Shaping a minibinder against a Heimdallarchaeum DUF5752 family protein

We start with a helical minibinder of 66 residues. Its third and fourth helices lie across a largely hydrophobic patch of the target, while its first helix reaches toward a charged strand and loop. The target is a DUF5752 family protein from Heimdallarchaeum, possibly just one domain of it.

Target sequence: MTVNITEKEKIPLLSKPINPPFTFRDPENPSKIYGSALSLKELADILRYIPFFSIEYHTHRIDEDMTISSDLALWLKYVLNLDDLAKEVETIAQTYKGLELKEKLISLINSKLFEGG

Starting binder: MSARERRAEILADPAVQEVLAKIKDAEARGENLNPVSYAREKYGLSPDSIFVLLAEVEKLERERRQ

Predicted structure:
Amino acid sequence: MTVNITEKEKIPLLSKPINPPFTFRDPENPSKIYGSALSLKELADILRYIPFFSIEYHTHRIDEDMTISSDLALWLKYVLNLDDLAKEVETIAQTYKGLELKEKLISLINSKLFEGG
Amino acid sequence: MSARERRAEILADPAVQEVLAKIKDAEARGENLNPVSYAREKYGLSPDSIFVLLAEVEKLERERRQ
Repeated sequence: MTVNITEKEKIPLLSKPINPPFTFRDPENPSKIYGSALSLKELADILRYIPFFSIEYHTHRIDEDMTISSDLALWLKYVLNLDDLAKEVETIAQTYKGLELKEKLISLINSKLFEGG
Repeated sequence: MSARERRAEILADPAVQEVLAKIKDAEARGENLNPVSYAREKYGLSPDSIFVLLAEVEKLERERRQ
């Protein structure tokens, strides 16, 4: 079932592939890590425990040309190959901040897992 | 070093620029190249470099849509 989403590549549970995990860092101390996820399921499992300001930092990152980027959306799109979900995350990030952002993202990601079931 | 300065250093890396060029060529041919797999397997790029690369790839996609 979950294998269908990753048909191009199987993701073995016992020896997870070396993908860049998504790591939630502190905006003022980047060496402080609040959690990491290698999959959508792992992201959903930990997201409620990540401080809202870390989530906000990783969804509103300012690039060198002053463009705002969402690291989380990039991870979803290019690492997990979840393009539609990544676009929804970008829309939420442009609309919400703080705790509302966190709750909207939790709700979104959980709903996507139920759809994939 | 600031996050912006680190990003600029990563973008200056010829390996990162070569991966970007390869991705641009593949998109022009209509091919679906996975930039993460390519960057990791062919060039051994670190996670930090991969995310900087992905932000640039996304910019290229936005530019093509315009």

The binder's Val36, Pro47, Ile50, Phe51 and Leu54 together cover the target's Pro20, Phe22, Leu74, Trp75, Tyr78 and Val79. At the edge, binder Glu58 and Glu61 pair with target Lys77. All structures and binding effects here are computed, not measured.

Each candidate changes the reference, meaning the best binder so far, which is initially our starting design.

1. N34K/E58L/E61Y alters Asn34, which grazes target Tyr78, and two glutamates that bond to target Lys77 and Tyr78. The candidate is predicted to bind more weakly, and no reliable pose emerges. Losing both salt bridges may be responsible, though the three changes cannot be separated.

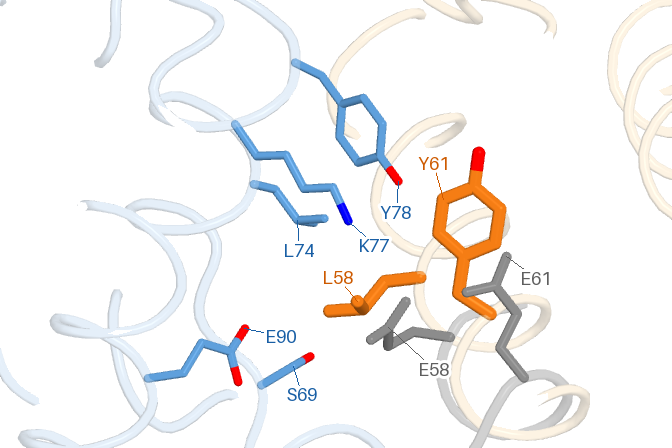
E58L and E61Y near target Leu74, Lys77 and Tyr78, with old side chains in gray, new ones in orange and target residues in blue. Each close-up shows one of several predicted models, with close polar atoms joined by dashes; the text counts only contacts that most of the models share.

2. V36W/L54M replaces Val36, which rests on target Pro20, Tyr78 and Val79, and Leu54, which rests on target Leu74 and Tyr78. The pair is expected to hurt. The model cannot place this binder with confidence; perhaps tryptophan is too bulky for valine's space, but methionine could also contribute.

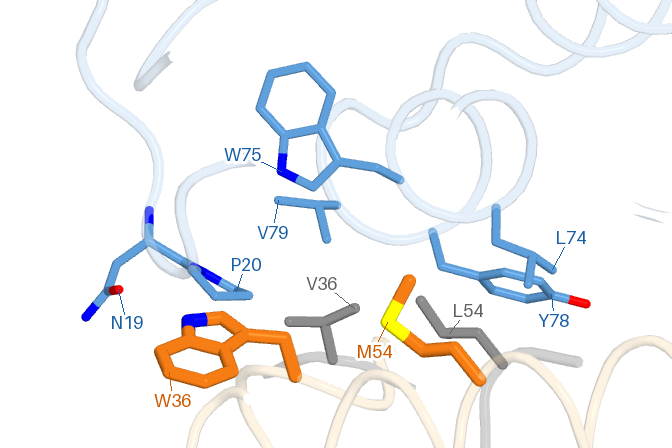
V36W and L54M beside target Pro20, Leu74, Tyr78 and Val79.

3. A55T enlarges a fourth-helix alanine that just brushes target Leu74. It is predicted to be tolerated, with no clear gain, so we keep the reference. Threonine lightly touches target Arg61, Ser69 and Leu74, apparently finding room but little to grip.

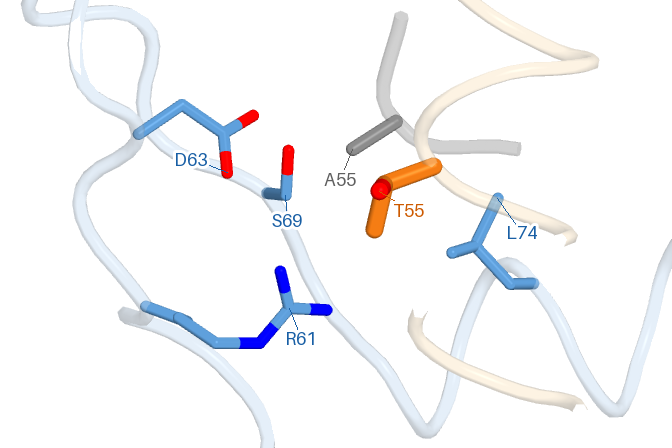
A55T with target Arg61, Ser69 and Leu74.

4. N34L/I50Y/F51Y changes Asn34 at the fringe of target Tyr78, Ile50 on target Pro20, and Phe51 on target Phe22 and Trp75. Weaker binding is predicted, and the pose becomes uncertain. Two tyrosines may bring unwelcome bulk and hydroxyl groups into a greasy patch, although no single change is isolated.

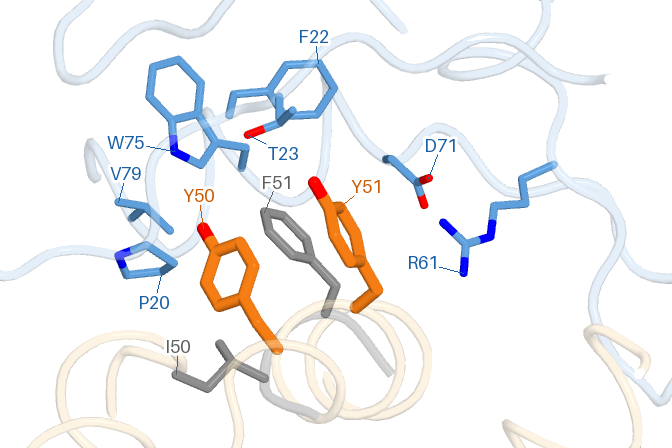
F51Y and I50Y, laid onto the earlier pose, near target Pro20, Phe22 and Trp75.

5. A3E lengthens a first-helix residue that has no steady target contact. This is predicted to be advantageous and becomes the reference. Glu3 lies against target Arg25, Pro27, Pro30 and Tyr57, and its backbone hydrogen-bonds to that of Pro27. Binder Arg6 also reaches target Pro30, and binder Arg7 pairs with target Asp71. The gain probably comes from seating the first helix against this loop.

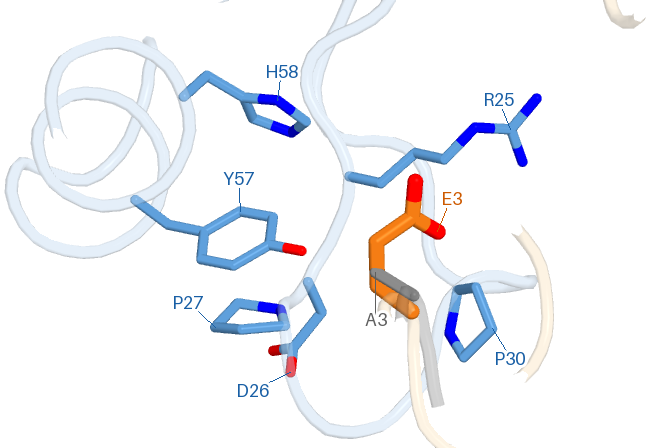
A3E among target Arg25, Pro27, Pro30 and Tyr57, with the old binder laid onto the new pose.

6. A8R replaces another first-helix alanine without a lasting contact. The candidate is predicted to bind more tightly, and we carry it forward. Arg8 forms a salt bridge with target Glu64, suggesting that a long, positive side chain suits this acidic loop.

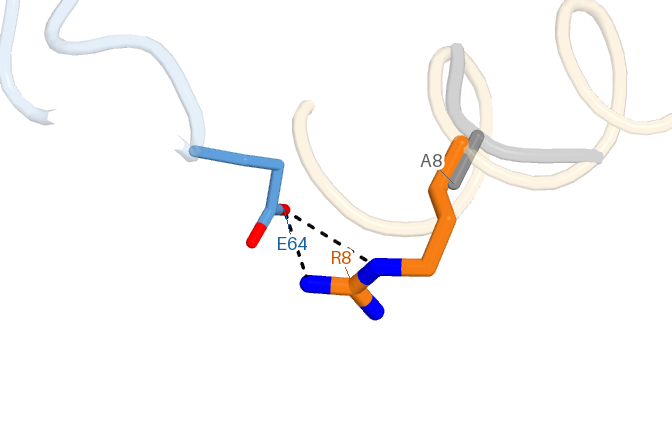
A8R and target Glu64.

7. R40M removes the charge from a third-helix residue now lying against target Pro17. It is predicted to be severely damaging. Methionine contacts target Pro20 instead, while binder Glu3 leaves target Pro27 and Pro30 and pairs with target Arg61. A local swap thus seems to unsettle the first helix as well.

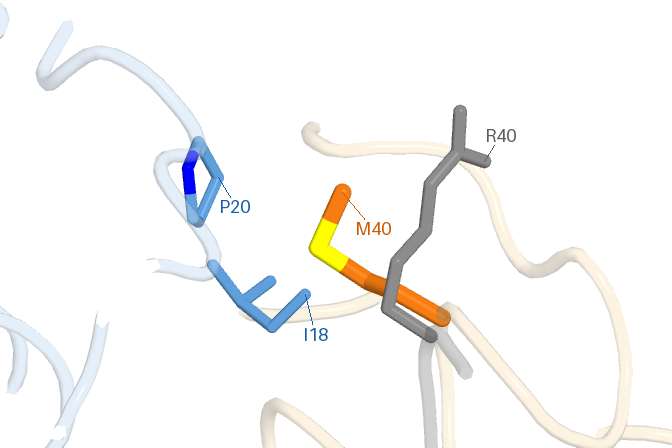
R40M near target Ile18 and Pro20, with the old binder laid onto the new pose.

8. P47T exchanges the proline that meets target Pro20 early in the fourth helix. The result is predicted to bind much more weakly. Threonine still touches Pro20, but the binder shifts and its Glu3 again loses the Pro27 loop. Proline's rigidity may help set the angle of the whole interface.

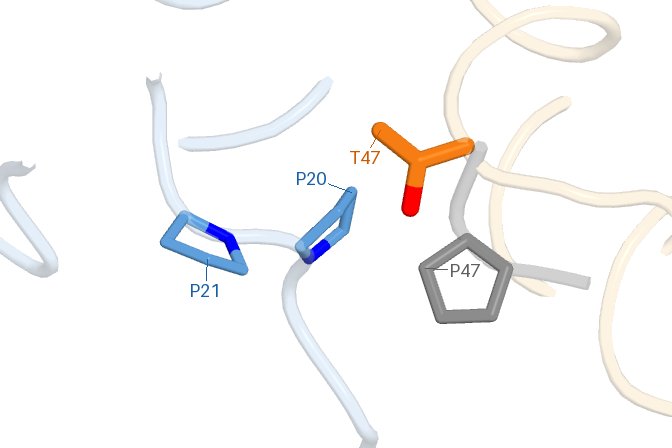
P47T beside target Pro20 and Pro21.

9. L54A trims the leucine lying on target Leu74 and Tyr78. This is expected to hurt badly, and no dependable pose remains. A methyl group presumably leaves a gap in the hydrophobic contact.

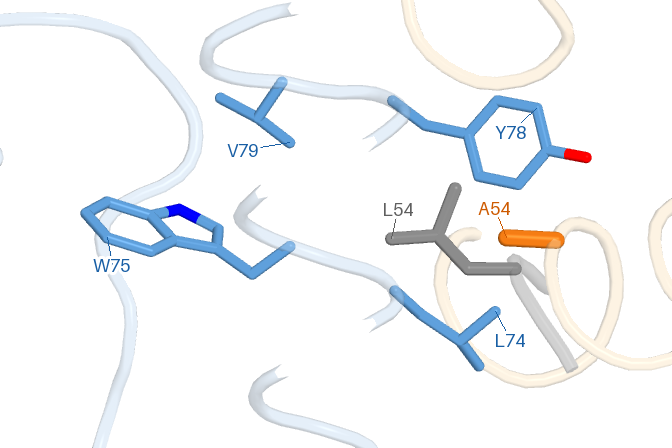
L54A facing target Leu74, Trp75, Tyr78 and Val79.

10. N34V/R62Y changes two peripheral residues: Asn34 skims target Tyr78 and Asn81, and Arg62 skims target Thr67. The combination is predicted to be strongly damaging, with no convincing placement. Such faint contacts do not explain the loss. Every candidate replacing Asn34 has fared worse, but always with other changes present.

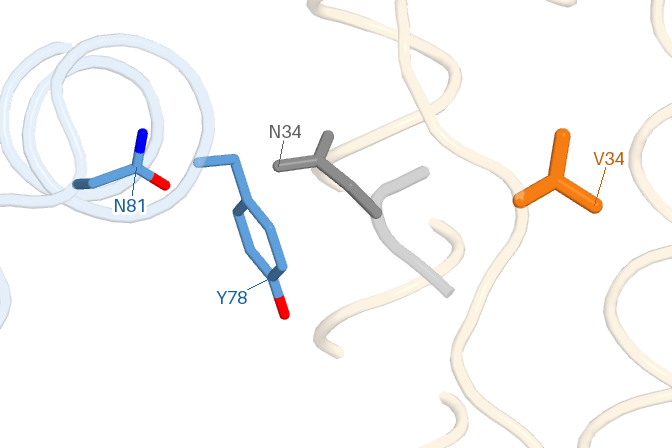
N34V, laid onto the earlier pose, near target Tyr78 and Asn81.

11. I50Y, this time alone, puts an aromatic ring where isoleucine meets target Pro20. Much weaker binding is predicted. Tyrosine keeps that contact, and binder Arg4 gains one with target Met66, but binder Glu3 lets go of target Pro27 and Pro30. The extra bulk may disturb how the binder sits.

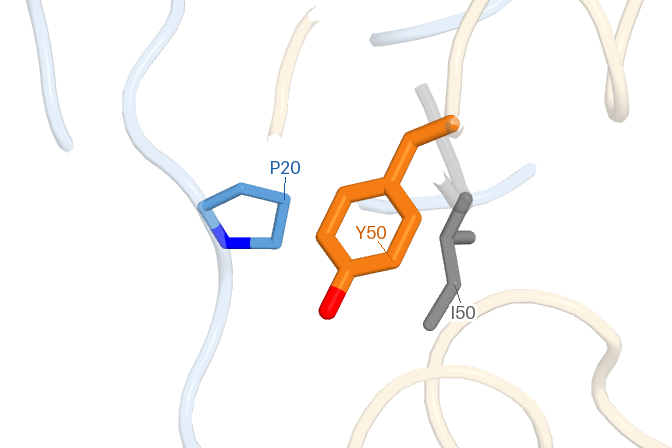
I50Y against target Pro20.

12. S2T/E61R alters Ser2, which grazes target Pro27, Glu28 and Pro30, and Glu61, which bonds to target Lys77 and Tyr78. Together they are expected to help, giving a new reference. Thr2 makes the same light contacts, and binder Arg61 keeps the Tyr78 hydrogen bond without the salt bridge. Binder Glu58 gains packing on target Tyr78, while several other contacts lapse, including binder Leu54 on target Leu74. The contacts offer no clear explanation, and neither change can take the credit alone.

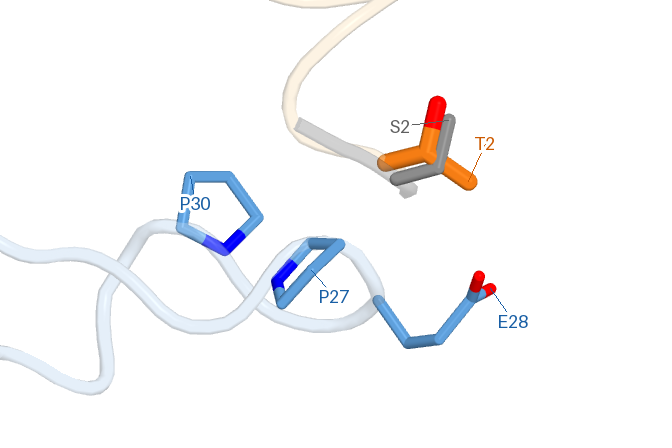
S2T beside target Pro27, Glu28 and Pro30.

13. R8N shortens and neutralizes the residue paired with target Glu64. It is predicted to bind more weakly. Asparagine still hydrogen-bonds to Glu64, but arginine's advantage over both asparagine and alanine suggests that charge and reach matter here.

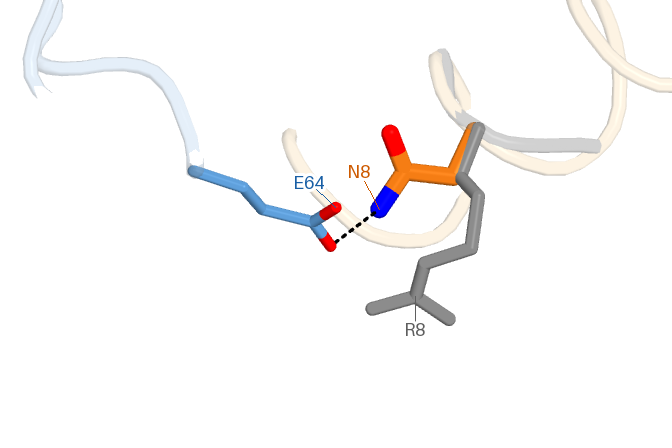
R8N and target Glu64.

14. V36A/R40Y/R61L changes Val36 and Arg61, both contacting target Tyr78, and Arg40, which touches target Pro17 and hydrogen-bonds to target Asn19. The set is predicted to be highly damaging. Ala36 stays on Tyr78, Leu61 scarcely reaches it, and Tyr40 spreads over target Ile18 through Pro21. The pose shifts and binder Glu3 loses the Pro27 loop. That echoes R40M, although any of the three changes could contribute.

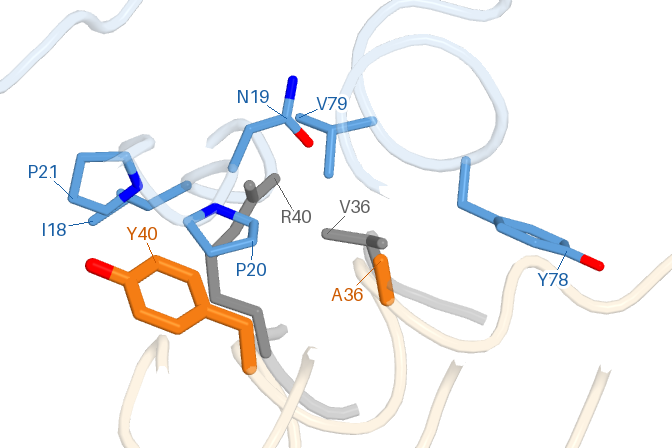
R40Y and V36A near target Ile18 through Pro21 and Tyr78, with the old binder laid onto the new pose.

15. R6L replaces an arginine that lies along target Arg25 and Pro30, despite sharing Arg25's charge. This is expected to hurt greatly, and the binder has no trustworthy pose. Arginine's long side chain may provide packing that outweighs the repulsion.

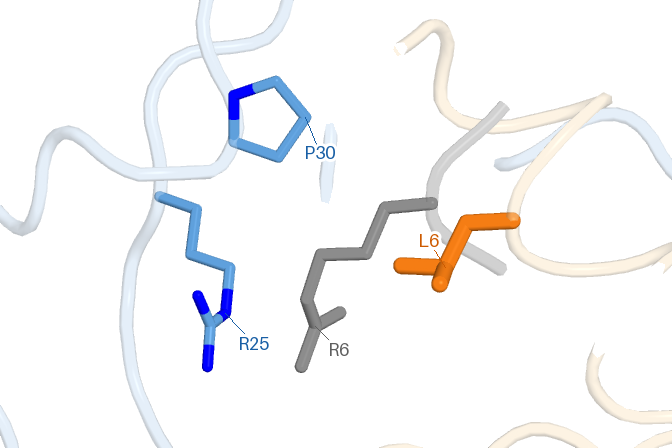
R6L near target Arg25 and Pro30.

16. L54W enlarges the leucine now resting on target Tyr78. The candidate is predicted to bind far more weakly. Tryptophan reaches target Leu74, Trp75, Tyr78 and Val79, but binder Phe51 loses its packing on Trp75 and binder Glu58 its packing on Tyr78. With alanine also unfavorable, this site appears to need a medium-sized side chain that leaves its neighbors room.

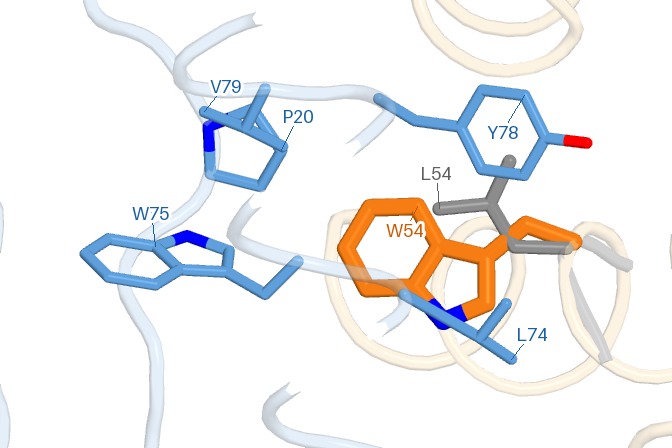
L54W among target Leu74, Trp75, Tyr78 and Val79.

17. E9R/D25E/F51M changes two residues with no steady target contact, along with Phe51, which touches target Phe22, Asp71 and Trp75. Tighter binding is predicted, so all three enter the reference. Arg9 and Glu25 remain clear of the target, while Met51 nestles against target Pro20, Phe22 and Trp75. A flexible side chain may fit better here, but this candidate alone cannot establish that.

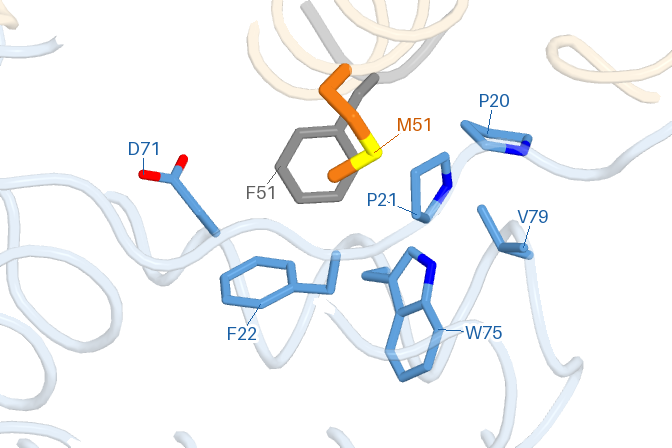
F51M among target Pro20, Phe22, Asp71 and Trp75.

18. E3I/R6Y replaces Glu3, on target Pro27, Pro30 and Tyr57, and Arg6, on target Arg25 and Pro30. The pair is predicted to be damaging. Ile3 keeps the backbone hydrogen bond and adds target Arg25 and Asp26, whereas Tyr6 holds only Pro30. Binder Arg40 and Met51 also lose target Pro17 and Pro20, respectively. Losing Arg6 may matter, as it did with leucine, though Ile3 could share the blame.

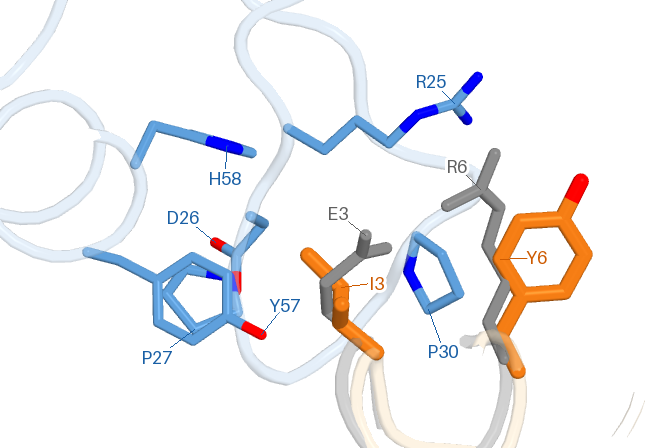
E3I and R6Y near target Arg25, Pro27, Pro30 and Tyr57.

19. M51F restores phenylalanine where methionine contacts target Pro20, Phe22 and Trp75, leaving Arg9 and Glu25 in place. It is expected to hurt substantially. The ring touches target Phe22 and Asp71 but misses Pro20 and Trp75. This isolates position 51 and supports methionine as the better fit in this background.

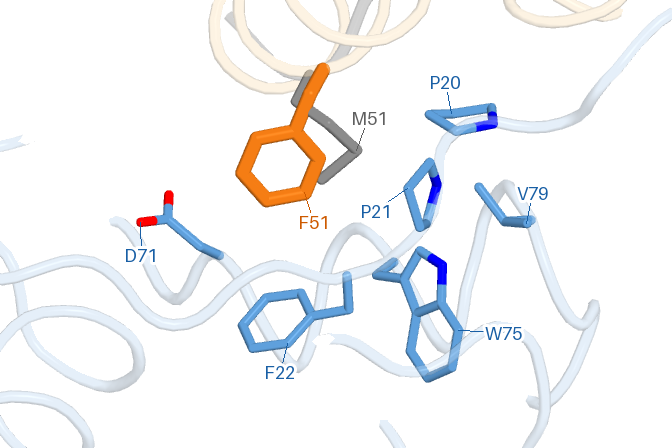
M51F among target Pro20, Phe22, Asp71 and Trp75.

The best design overall is candidate 17, carrying S2T/A3E/A8R/E9R/D25E/F51M/E61R. It has a confidently modelled interface and is predicted to bind much more tightly than the start.

Final binder: MTERERRRRILADPAVQEVLAKIKEAEARGENLNPVSYAREKYGLSPDSIMVLLAEVEKLRRERRQ

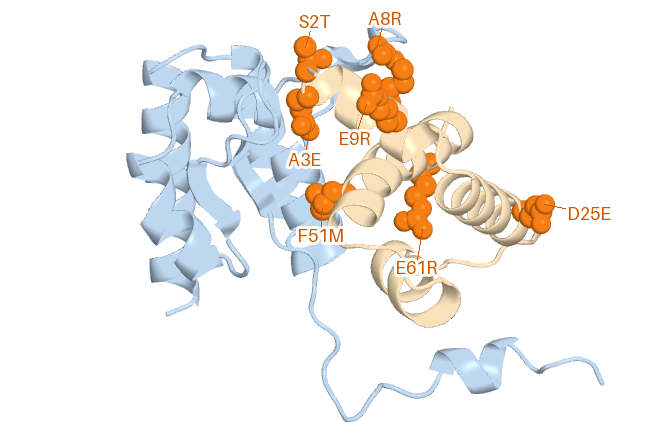
The final complex, with the target in pale blue, the binder in pale orange and side chains that differ from the start as orange spheres.

What does this target want? The predictions favor closely fitted hydrophobic side chains at the center: flexible Met51 against target Pro20, Phe22 and Trp75, and medium-sized Leu54 against target Tyr78. They also favor keeping rigid Pro47, compact Ile50 and long, polar Arg40 around the target's Pro17 to Pro21 loop.

On the first helix, they favor Glu3 and Arg6 against the target's Pro27 loop, and a positive residue at position 8 for target Glu64. Binder Val36 and Glu58 on target Tyr78, and binder Lys59 paired with target Asp63 and Asp65, complete the modelled interface, though none was tested alone.

The predictions argue against aromatic rings at binder positions 50, 51 and 54, against shrinking Leu54, and against trading Arg6 or Arg40 for hydrophobic residues. Above all, they favor preserving the fit of the whole binder, since several heavy losses keep the local contact while pulling the first helix off its loop.